# Mutating a nanobody against a Serinicoccus peptidase-domain protein

The target was a peptidase S24/S26A/S26B/S26C domain-containing protein from Serinicoccus.

Target sequence: MPRSRNTQRRLGLARVSGSSMSPTLEAGDTLVVLHGGRPRVGAVVVVRLPADAGGTARPVAVKRLASVRPDGALWVRSDGTGTDSRQLGHLAPGALVAVALLRLPRWRPMRPPRVLRRAAQP

Starting nanobody, numbered sequentially: QVQLVESGGGLVQPGGSLRLSCVASGFTRSNYVINWFRQAPGKEREFVAGVVPFGNFSYYADSVKGRFTVSRDDAKNTVYLQMNSLKPEDTGVYYCKRFDFLKNKPLWGQGTQVTVSS

Backbone model:
Amino acid sequence: MPRSRNTQRRLGLARVSGSSMSPTLEAGDTLVVLHGGRPRVGAVVVVRLPADAGGTARPVAVKRLASVRPDGALWVRSDGTGTDSRQLGHLAPGALVAVALLRLPRWRPMRPPRVLRRAAQP
Amino acid sequence: QVQLVESGGGLVQPGGSLRLSCVASGFTRSNYVINWFRQAPGKEREFVAGVVPFGNFSYYADSVKGRFTVSRDDAKNTVYLQMNSLKPEDTGVYYCKRFDFLKNKPLWGQGTQVTVSS
């Protein structure tokens, strides 16, 4: 009965986009995430948001889990500005994609040397 | 094309050790996760351990914590699973699987058999 959780667990990566978790997380940050995990309140989670008014795309977003109802419905918050449960209401239990475990160190791209930039700027 | 080849399985007595290898061939980028899974006959495949790019984080199923260690050698495109203090319940076919940024559905390899038996 409960052994199916281990069959669905896997470690993965997610990339943060947008600013809704700023300053906690910034666009381009890489998160180590666990699929099939059970988050505690306060955890950073990856969730599917409801389709917008146009009925397209279910965007995947990074949010903070603020509470869980007894039926499993999720109340999520942005750490920064952005759409969260205050606008969307509770998310279905199935909206949970993964639990973030940690952020990998951010790797900054090295600027090309001036010689290379001149070749790229005709 | 990318392929994953598991090796290092065998027959071992309870309390023994084995070291599994997962060799990736093809394009060699370090921005992927390797997860180890295992499957006993008649049971669903289960997660064992995972390791992230750059080798600085590993995650383990509770049943193997303290006994198994995952590591990676990015220069050789190889991930290792060191299995110590083996128990009969560790018996199964062990698979490694590569994941990249929320992607799924890489092909499963043939796996490597581990049998822990008196």

All structures and outcomes were computed, and none was confirmed by experiment.

## Design 1: Asn35→Thr, Phe57→Tyr and Phe99→Arg

In the binder's CDR1, Asn35 lay against target Arg10 and Leu11 and hydrogen-bonded to the Leu11 backbone. Phe57 in CDR2 met target Leu11, Val32, Leu101 and Leu102, while Phe99 in CDR3 had no consistent partner.

Predicted binding was severely impaired, so the starting sequence remained the working design. The variant could not be placed reliably on the target, and the three mutations shared the suspicion.

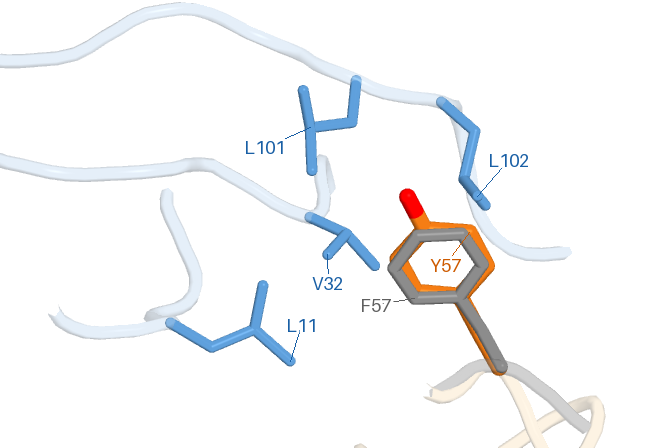
Phe57→Tyr overlaid on the earlier pose, with the old side chain gray, the new one orange, and target Leu11, Val32, Leu101 and Leu102 blue. Each close-up shows one of several predicted models, with close polar atoms joined by dashes; the text counts only contacts that most of the models share.

## Design 2: Asn35→Leu and Phe101→Tyr

Leucine replaced the amide that bonded to target Leu11 with a hydrocarbon of similar size. Phe101 in CDR3, which had no regular contact, gained a hydroxyl.

In the prediction, this variant seemed to bind far less strongly than the working design. No dependable binding geometry emerged. Leucine's side chain cannot hydrogen-bond, a plausible cause, although Tyr101 may have contributed.

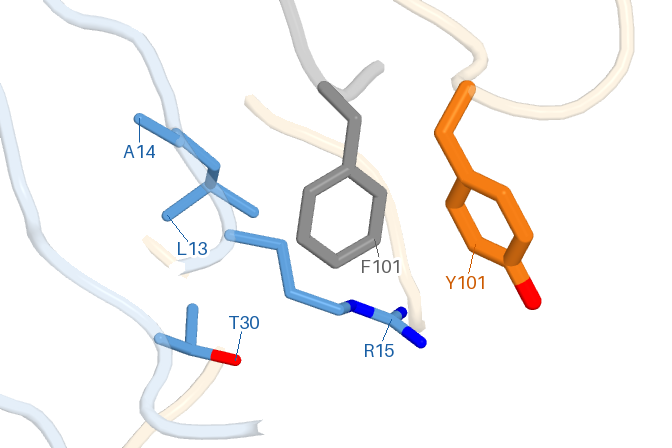
Phe101→Tyr overlaid on the earlier pose, with target Leu13, Ala14, Arg15 and Thr30.

## Design 3: Asn31→Leu

Asn31, a polar residue in CDR1, made no lasting contact with the target.

If tested, the leucine variant would be expected to come out ahead, and it became the working design. Leu31 rested against target Leu13 and Leu104, while binder Pro53 lost its contact with that Leu13. Covering two hydrophobic side chains with a third probably outweighed the loss.

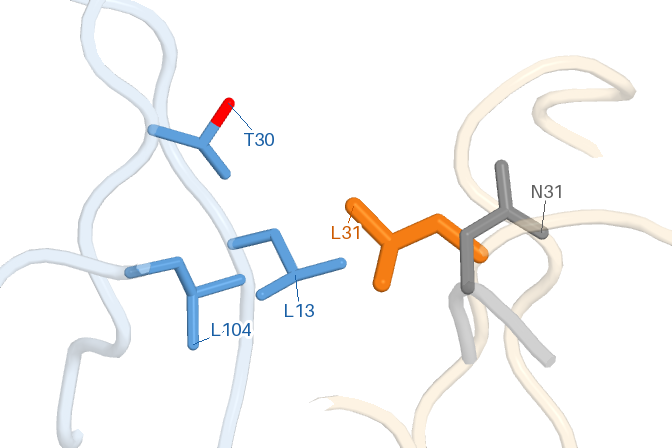
Asn31→Leu with target Leu13, Thr30 and Leu104.

## Design 4: Asn35→Thr

Threonine alone now replaced Asn35, the binder residue beside target Arg10 and Leu11.

Modelled binding was greatly impaired, and the complex was too uncertain to interpret. Threonine is polar, but it is shorter than asparagine and branches near the main chain, so its hydroxyl may not have reached the target backbone.

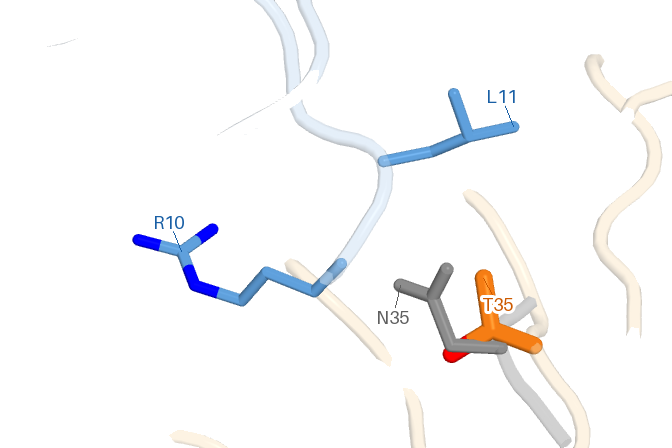
Asn35→Thr overlaid on the earlier pose, with target Arg10 and Leu11.

## Design 5: Asn35→Phe

An aromatic ring took the place of the same amide, the hydrogen-bonding partner of target Leu11.

The variant appeared, by computation, to bind much more weakly than the working design. It found no convincing placement. The ring could not supply the hydrogen bond and may also have crowded the target strand.

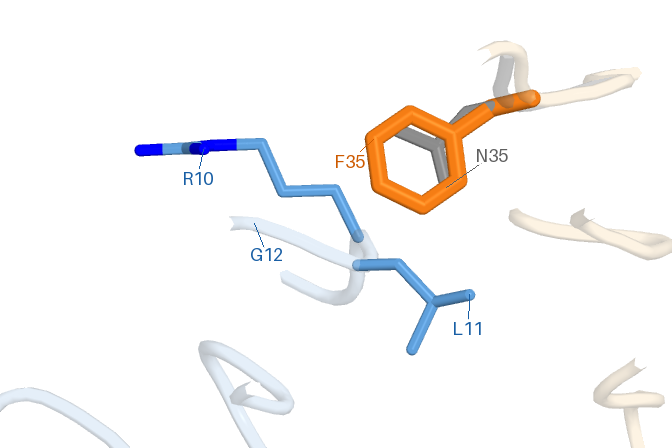
Asn35→Phe overlaid on the earlier pose, with target Arg10, Leu11 and Gly12.

## Design 6: Val33→Asn and Asn35→Thr

Val33 in CDR1 lay along target Leu11, Gly12 and Leu13, next to the backbone bond made by binder Asn35.

This pair was predicted to fall far behind the working design, with no trustworthy pose. An asparagine two positions away did not rescue Thr35. Because Thr35 was so damaging alone, the cost of losing Val33 remained unknown.

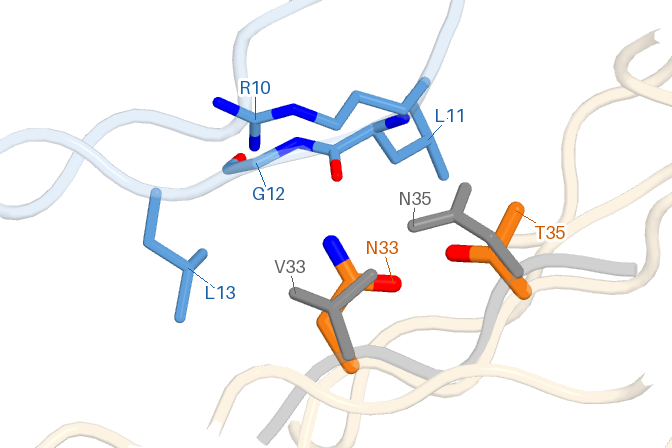
Val33→Asn and Asn35→Thr overlaid on the earlier pose, with target Arg10 through Leu13.

## Design 7: Val51→Tyr, Gly55→Leu and Tyr59→Ile

All three sites were in CDR2. Val51 grazed target Leu11, Gly55 grazed target Pro113, and Tyr59 sat against target Leu11, Leu34 and Leu101.

Predicted binding was essentially unchanged, and the mutations were not kept. Tyr51 still only brushed target Leu11, Leu55 reached target Leu104, and Ile59 lost target Leu101. Elsewhere, binder Phe101 gained target Thr30, while binder Val33 and Phe57 lost target Leu11 and Val32, respectively. Gains and losses may have cancelled.

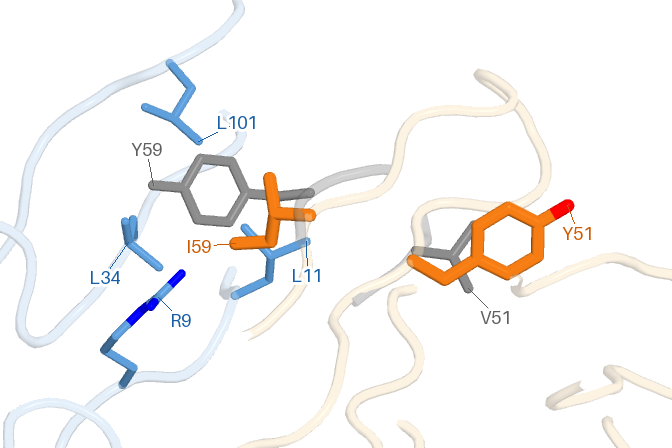
Tyr59→Ile and Val51→Tyr with target Arg9, Leu11, Leu34 and Leu101.

## Design 8: Phe54→Ile and Asn104→Tyr

In the working design, Phe54 of CDR2 touched target Leu104 and Met110. The binder's Asn104, in CDR3, had no consistent partner.

The modelled variant seemed to bind less strongly. Ile54 met target Trp107 instead, Tyr104 found no partner, and framework Glu44 lost target Thr7. The altered packing may have mattered, but neither mutation was examined alone.

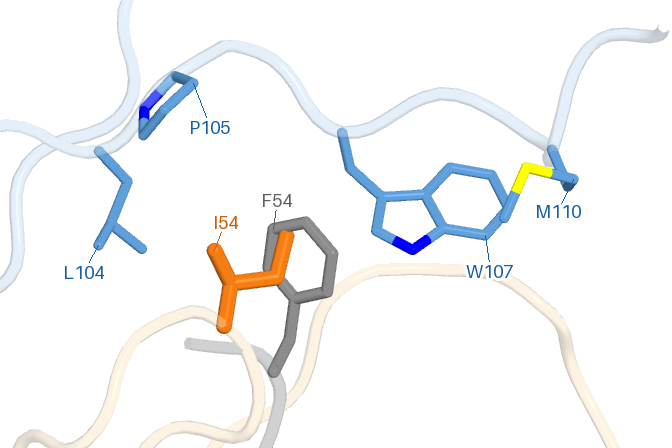
Phe54→Ile with target Leu104, Pro105, Trp107 and Met110.

## Design 9: Phe57→Tyr and Phe101→Trp

Two binder aromatics were enlarged. Phe57 covered target Leu11, Val32, Leu101 and Leu102, and Phe101 by now touched target Leu13 and Arg15.

In a test, this variant would be expected to trail the working design. Tyr57 retained only target Leu101 and Leu102, and Trp101 only target Leu13, which binder Leu31 no longer touched. The larger side chains may together have fitted less closely.

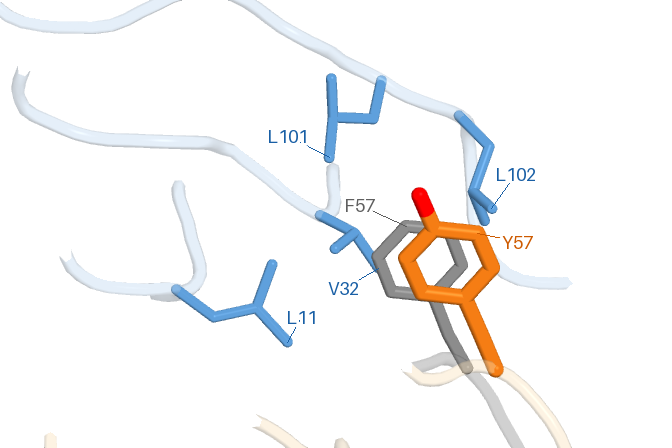
Phe57→Tyr, with the old binder overlaid on the new pose, beside target Leu11, Val32, Leu101 and Leu102.

## Design 10: Leu31→Asn, Asn35→Ile and Phe54→Val

Binder Leu31 had touched target Leu13 and Leu104, Asn35 had bonded to target Leu11, and Phe54 had met target Leu104 and Met110.

Computed binding was badly impaired, and no credible complex formed. Losing the Asn35 amide was the likeliest cause, perhaps compounded by reversing the helpful mutation at position 31.

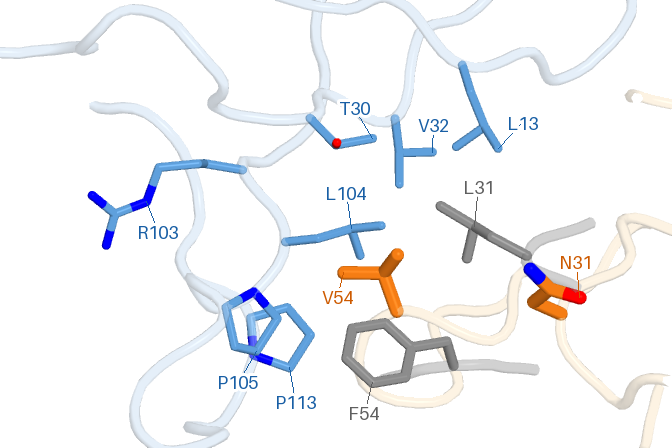
Phe54→Val and Leu31→Asn overlaid on the earlier pose, with target residues including Leu13, Thr30 and Leu104.

## Design 11: Val51→Glu, Phe57→Leu and Phe101→Leu

Binder Val51 just reached target Leu11, part of the hydrophobic patch beneath binder Phe57. The binder's Phe101 touched target Leu13 and Arg15.

The prediction suggested far weaker binding than the working design's, and left the pose unresolved. Removing two rings while placing a charge near a leucine plausibly disrupted hydrophobic packing.

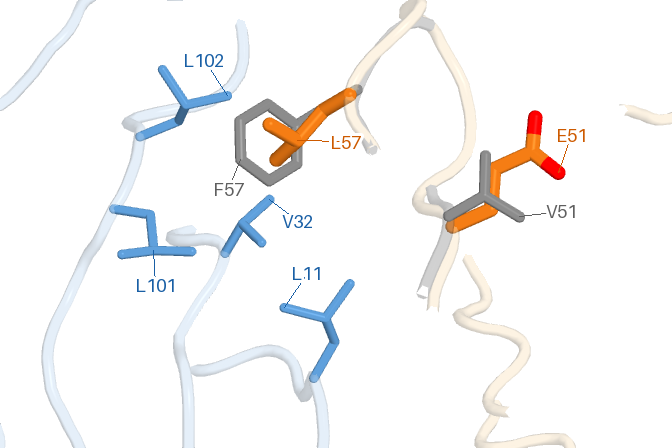
Phe57→Leu and Val51→Glu with target Leu11, Val32, Leu101 and Leu102.

## Design 12: Ser30→Arg and Lys103→Tyr

Neither Ser30 in CDR1 nor Lys103 in CDR3 consistently touched the target.

The double mutant was predicted to come out ahead, and it became the working design. Neither new side chain made a lasting contact, so the contacts did not explain the gain.

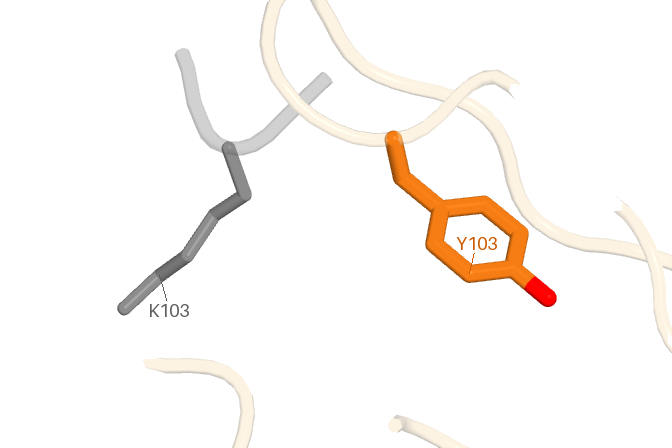
Lys103→Tyr, with the old binder overlaid on the new pose and no target residue near enough to draw.

## Design 13: Val51→Arg, Phe54→Ile and Phe57→Tyr

In the updated CDR2, Val51 skimmed target Leu11, Phe54 no longer had a regular partner, and Phe57 touched target Val32, Leu101 and Leu102.

Predicted binding was improved, and all three mutations entered the working design. Tyr57 added target Leu11, and the backbone of binder Gly55 hydrogen-bonded to target Arg106. Arg51 and Ile54 only brushed target Leu11 and Leu104, respectively.

The loop may have settled better as a whole. Ile54 and Tyr57 had each appeared in a less favorable design, so their value could depend on the accompanying mutations.

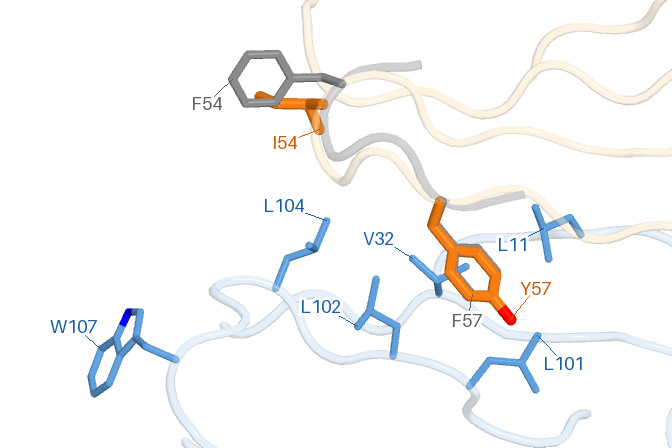
Phe57→Tyr and Phe54→Ile with target Leu11, Val32, Leu101, Leu102, Leu104 and Trp107.

## Design 14: Tyr57→Pro, Phe99→Asp and Lys105→Glu

Binder Tyr57 spanned the hydrophobic patch. In CDR3, Phe99 now rested on target Leu13, while Lys105 had no stable contact.

This variant seemed to bind much less strongly in the model, and its pose shifted. Pro57 kept only target Leu102, and the Gly55 hydrogen bond vanished. Asp99 formed a salt bridge with target Arg10, but binder Lys97 came near that same positive charge, and binder Phe37 moved from Arg10 to target Gln8. The salt bridge apparently could not offset the lost packing and added repulsion.

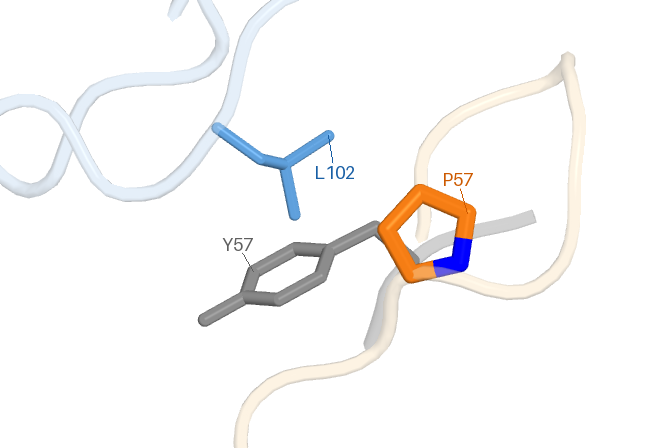
Tyr57→Pro, with the old binder overlaid on the new pose, beside target Leu102.

## Design 15: Tyr57→Leu

This single mutation removed the binder ring that covered target Leu11, Val32, Leu101 and Leu102.

If tested, it would be expected to finish far behind the working design. Leu57 reached only target Val32, and binder Gly55 lost its bond to target Arg106. Hydrophobicity alone appeared insufficient, probably because spanning this patch took a broad ring.

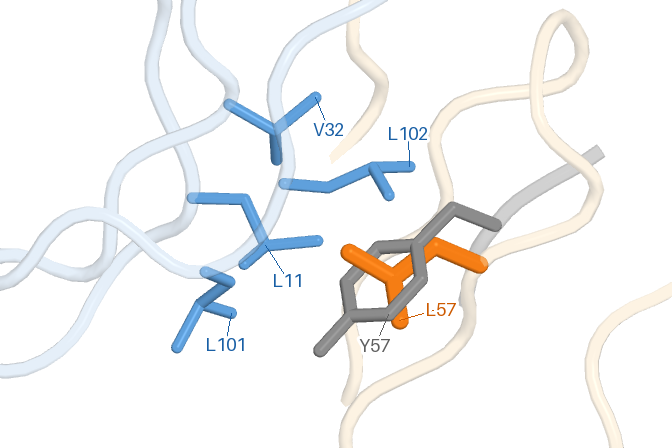
Tyr57→Leu with target Leu11, Val32, Leu101 and Leu102.

## Design 16: Asn35→Gln, Val52→Ala and Asn56→Leu

Binder Asn35 held the backbone of target Leu11. In CDR2, Val52 touched target Val32, and Asn56 lightly met target Arg106.

Modelled binding was sharply impaired, with no reliable orientation. Glutamine preserved the amide, but its extra methylene may have misplaced it. The two CDR2 mutations could also have been responsible.

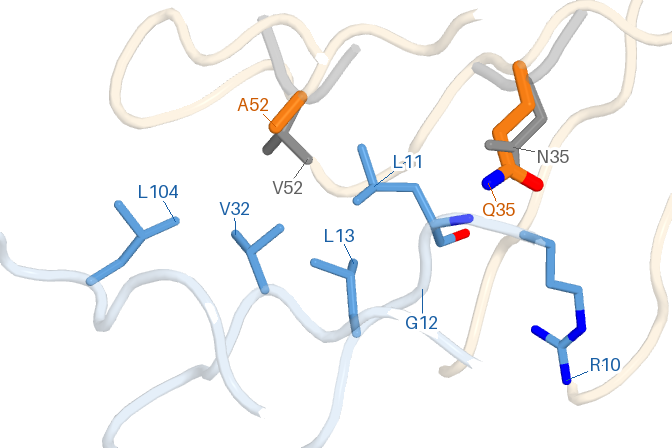
Asn35→Gln and Val52→Ala overlaid on the earlier pose, with target residues including Arg10, Leu11 and Val32.

## Design 17: Tyr59→Leu and Phe101→Trp

Binder Tyr59 contacted target Leu11, Leu34 and Leu101, while binder Phe101 now lay against target Leu13, Ala14, Arg15 and Thr30.

The computation suggested far weaker binding than the working design's. Trp101 kept its predecessor's partners, but Leu59 lost target Leu101. Binder Phe99 gained target Arg10, and binder Leu102 formed a main-chain hydrogen bond with target Leu13. However, binder Leu31, Gly55 and Tyr57 lost target Leu13, Arg106 and Val32, respectively. CDR3 may have engaged at the expense of the other loops.

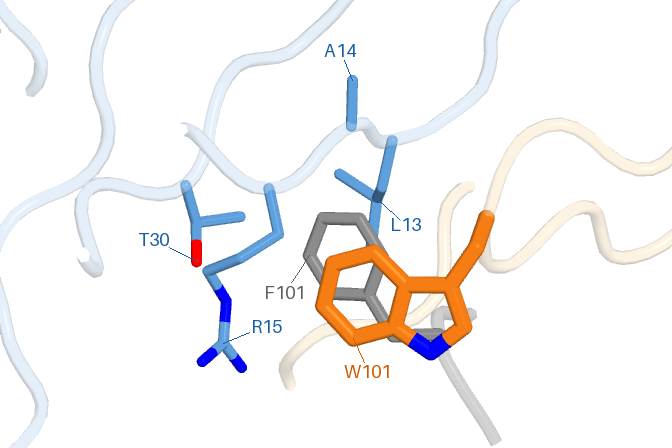
Phe101→Trp, with the old binder overlaid on the new pose, beside target Leu13, Ala14, Arg15 and Thr30.

## Design 18: Gly55→Pro and Tyr57→Asp

In the binder, Gly55 bonded through its backbone to target Arg106, and Tyr57 covered the hydrophobic patch.

The variant was expected to lag far behind the working design, and its position on the target was uncertain. Proline may have distorted the loop, while aspartate would be costly to bury among leucines.

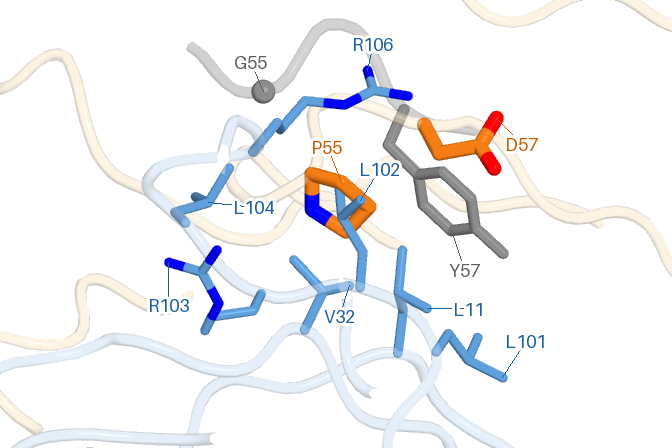
Tyr57→Asp and Gly55→Pro overlaid on the earlier pose, with target residues including Val32, Leu101, Leu102 and Arg106.

## Design 19: Leu31→Gln

At this stage, Leu31 in CDR1 lay against target Leu13 and Thr30.

Predicted binding was impaired, and leucine was retained. Gln31 touched and hydrogen-bonded to target Thr30 but left target Leu13. Binder Phe99 also moved from Leu13 to target Arg10, and the Gly55 bond disappeared. As with the original asparagine, a polar side chain seemed less suited to this partly hydrophobic surface.

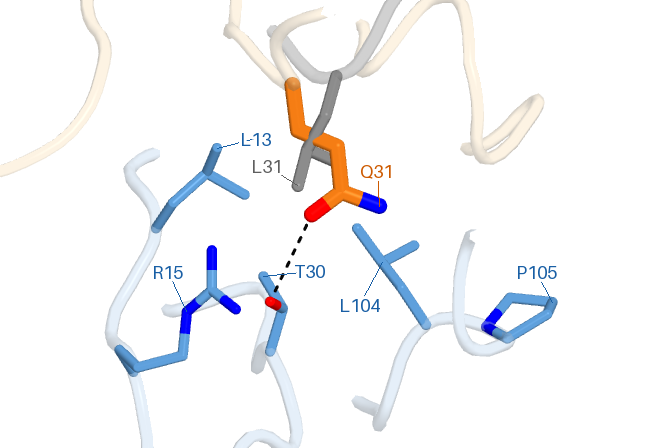
Leu31→Gln with target Leu13, Arg15, Thr30, Leu104 and Pro105.

## The final design and the target's preferences

Design 13 was the best overall, with predicted binding far better than that of the starting nanobody. It carried Ser30→Arg, Asn31→Leu, Val51→Arg, Phe54→Ile, Phe57→Tyr and Lys103→Tyr.

Final sequence: QVQLVESGGGLVQPGGSLRLSCVASGFTRRLYVINWFRQAPGKEREFVAGRVPIGNYSYYADSVKGRFTVSRDDAKNTVYLQMNSLKPEDTGVYYCKRFDFLYNKPLWGQGTQVTVSS

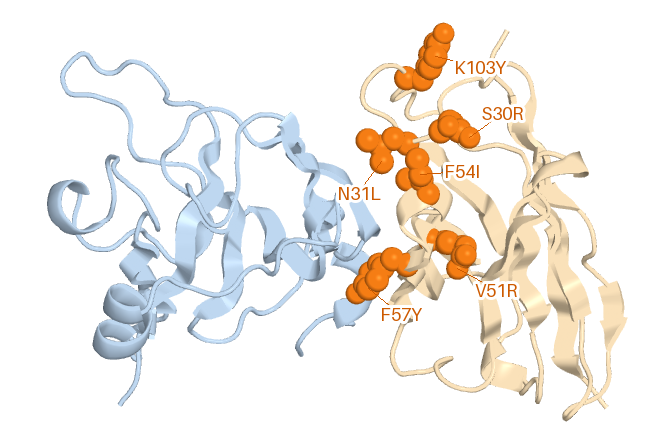
The final complex, with the target pale blue, the binder pale orange, and side chains that differ from the start as orange spheres.

The predictions favored a binder that combined a precise hydrogen bond with broad hydrophobic cover. Asn35 bonded to the backbone of target Leu11, and every design that replaced it fared far worse. Position 57 favored an aromatic ring across target Leu11, Val32, Leu101 and Leu102, while position 31 favored leucine over an amide beside target Leu13.

Other preferences were less certain because no single mutation isolated them. The best binder kept the compact hydrophobic residues Val33 and Val52, the aromatics Tyr59, Phe99 and Phe101, and Gly55 with its backbone bond to target Arg106. Its framework residues Phe37, Glu44, Glu46 and Phe47 met the target between Asn6 and Arg10 and were never varied.

The predictions argued against replacing binder Asn35, removing the ring at 57, or making position 31 polar, and more tentatively against tryptophan at 101. They favored preserving hydrophobic packing over trading it for a new salt bridge or hydrogen bond.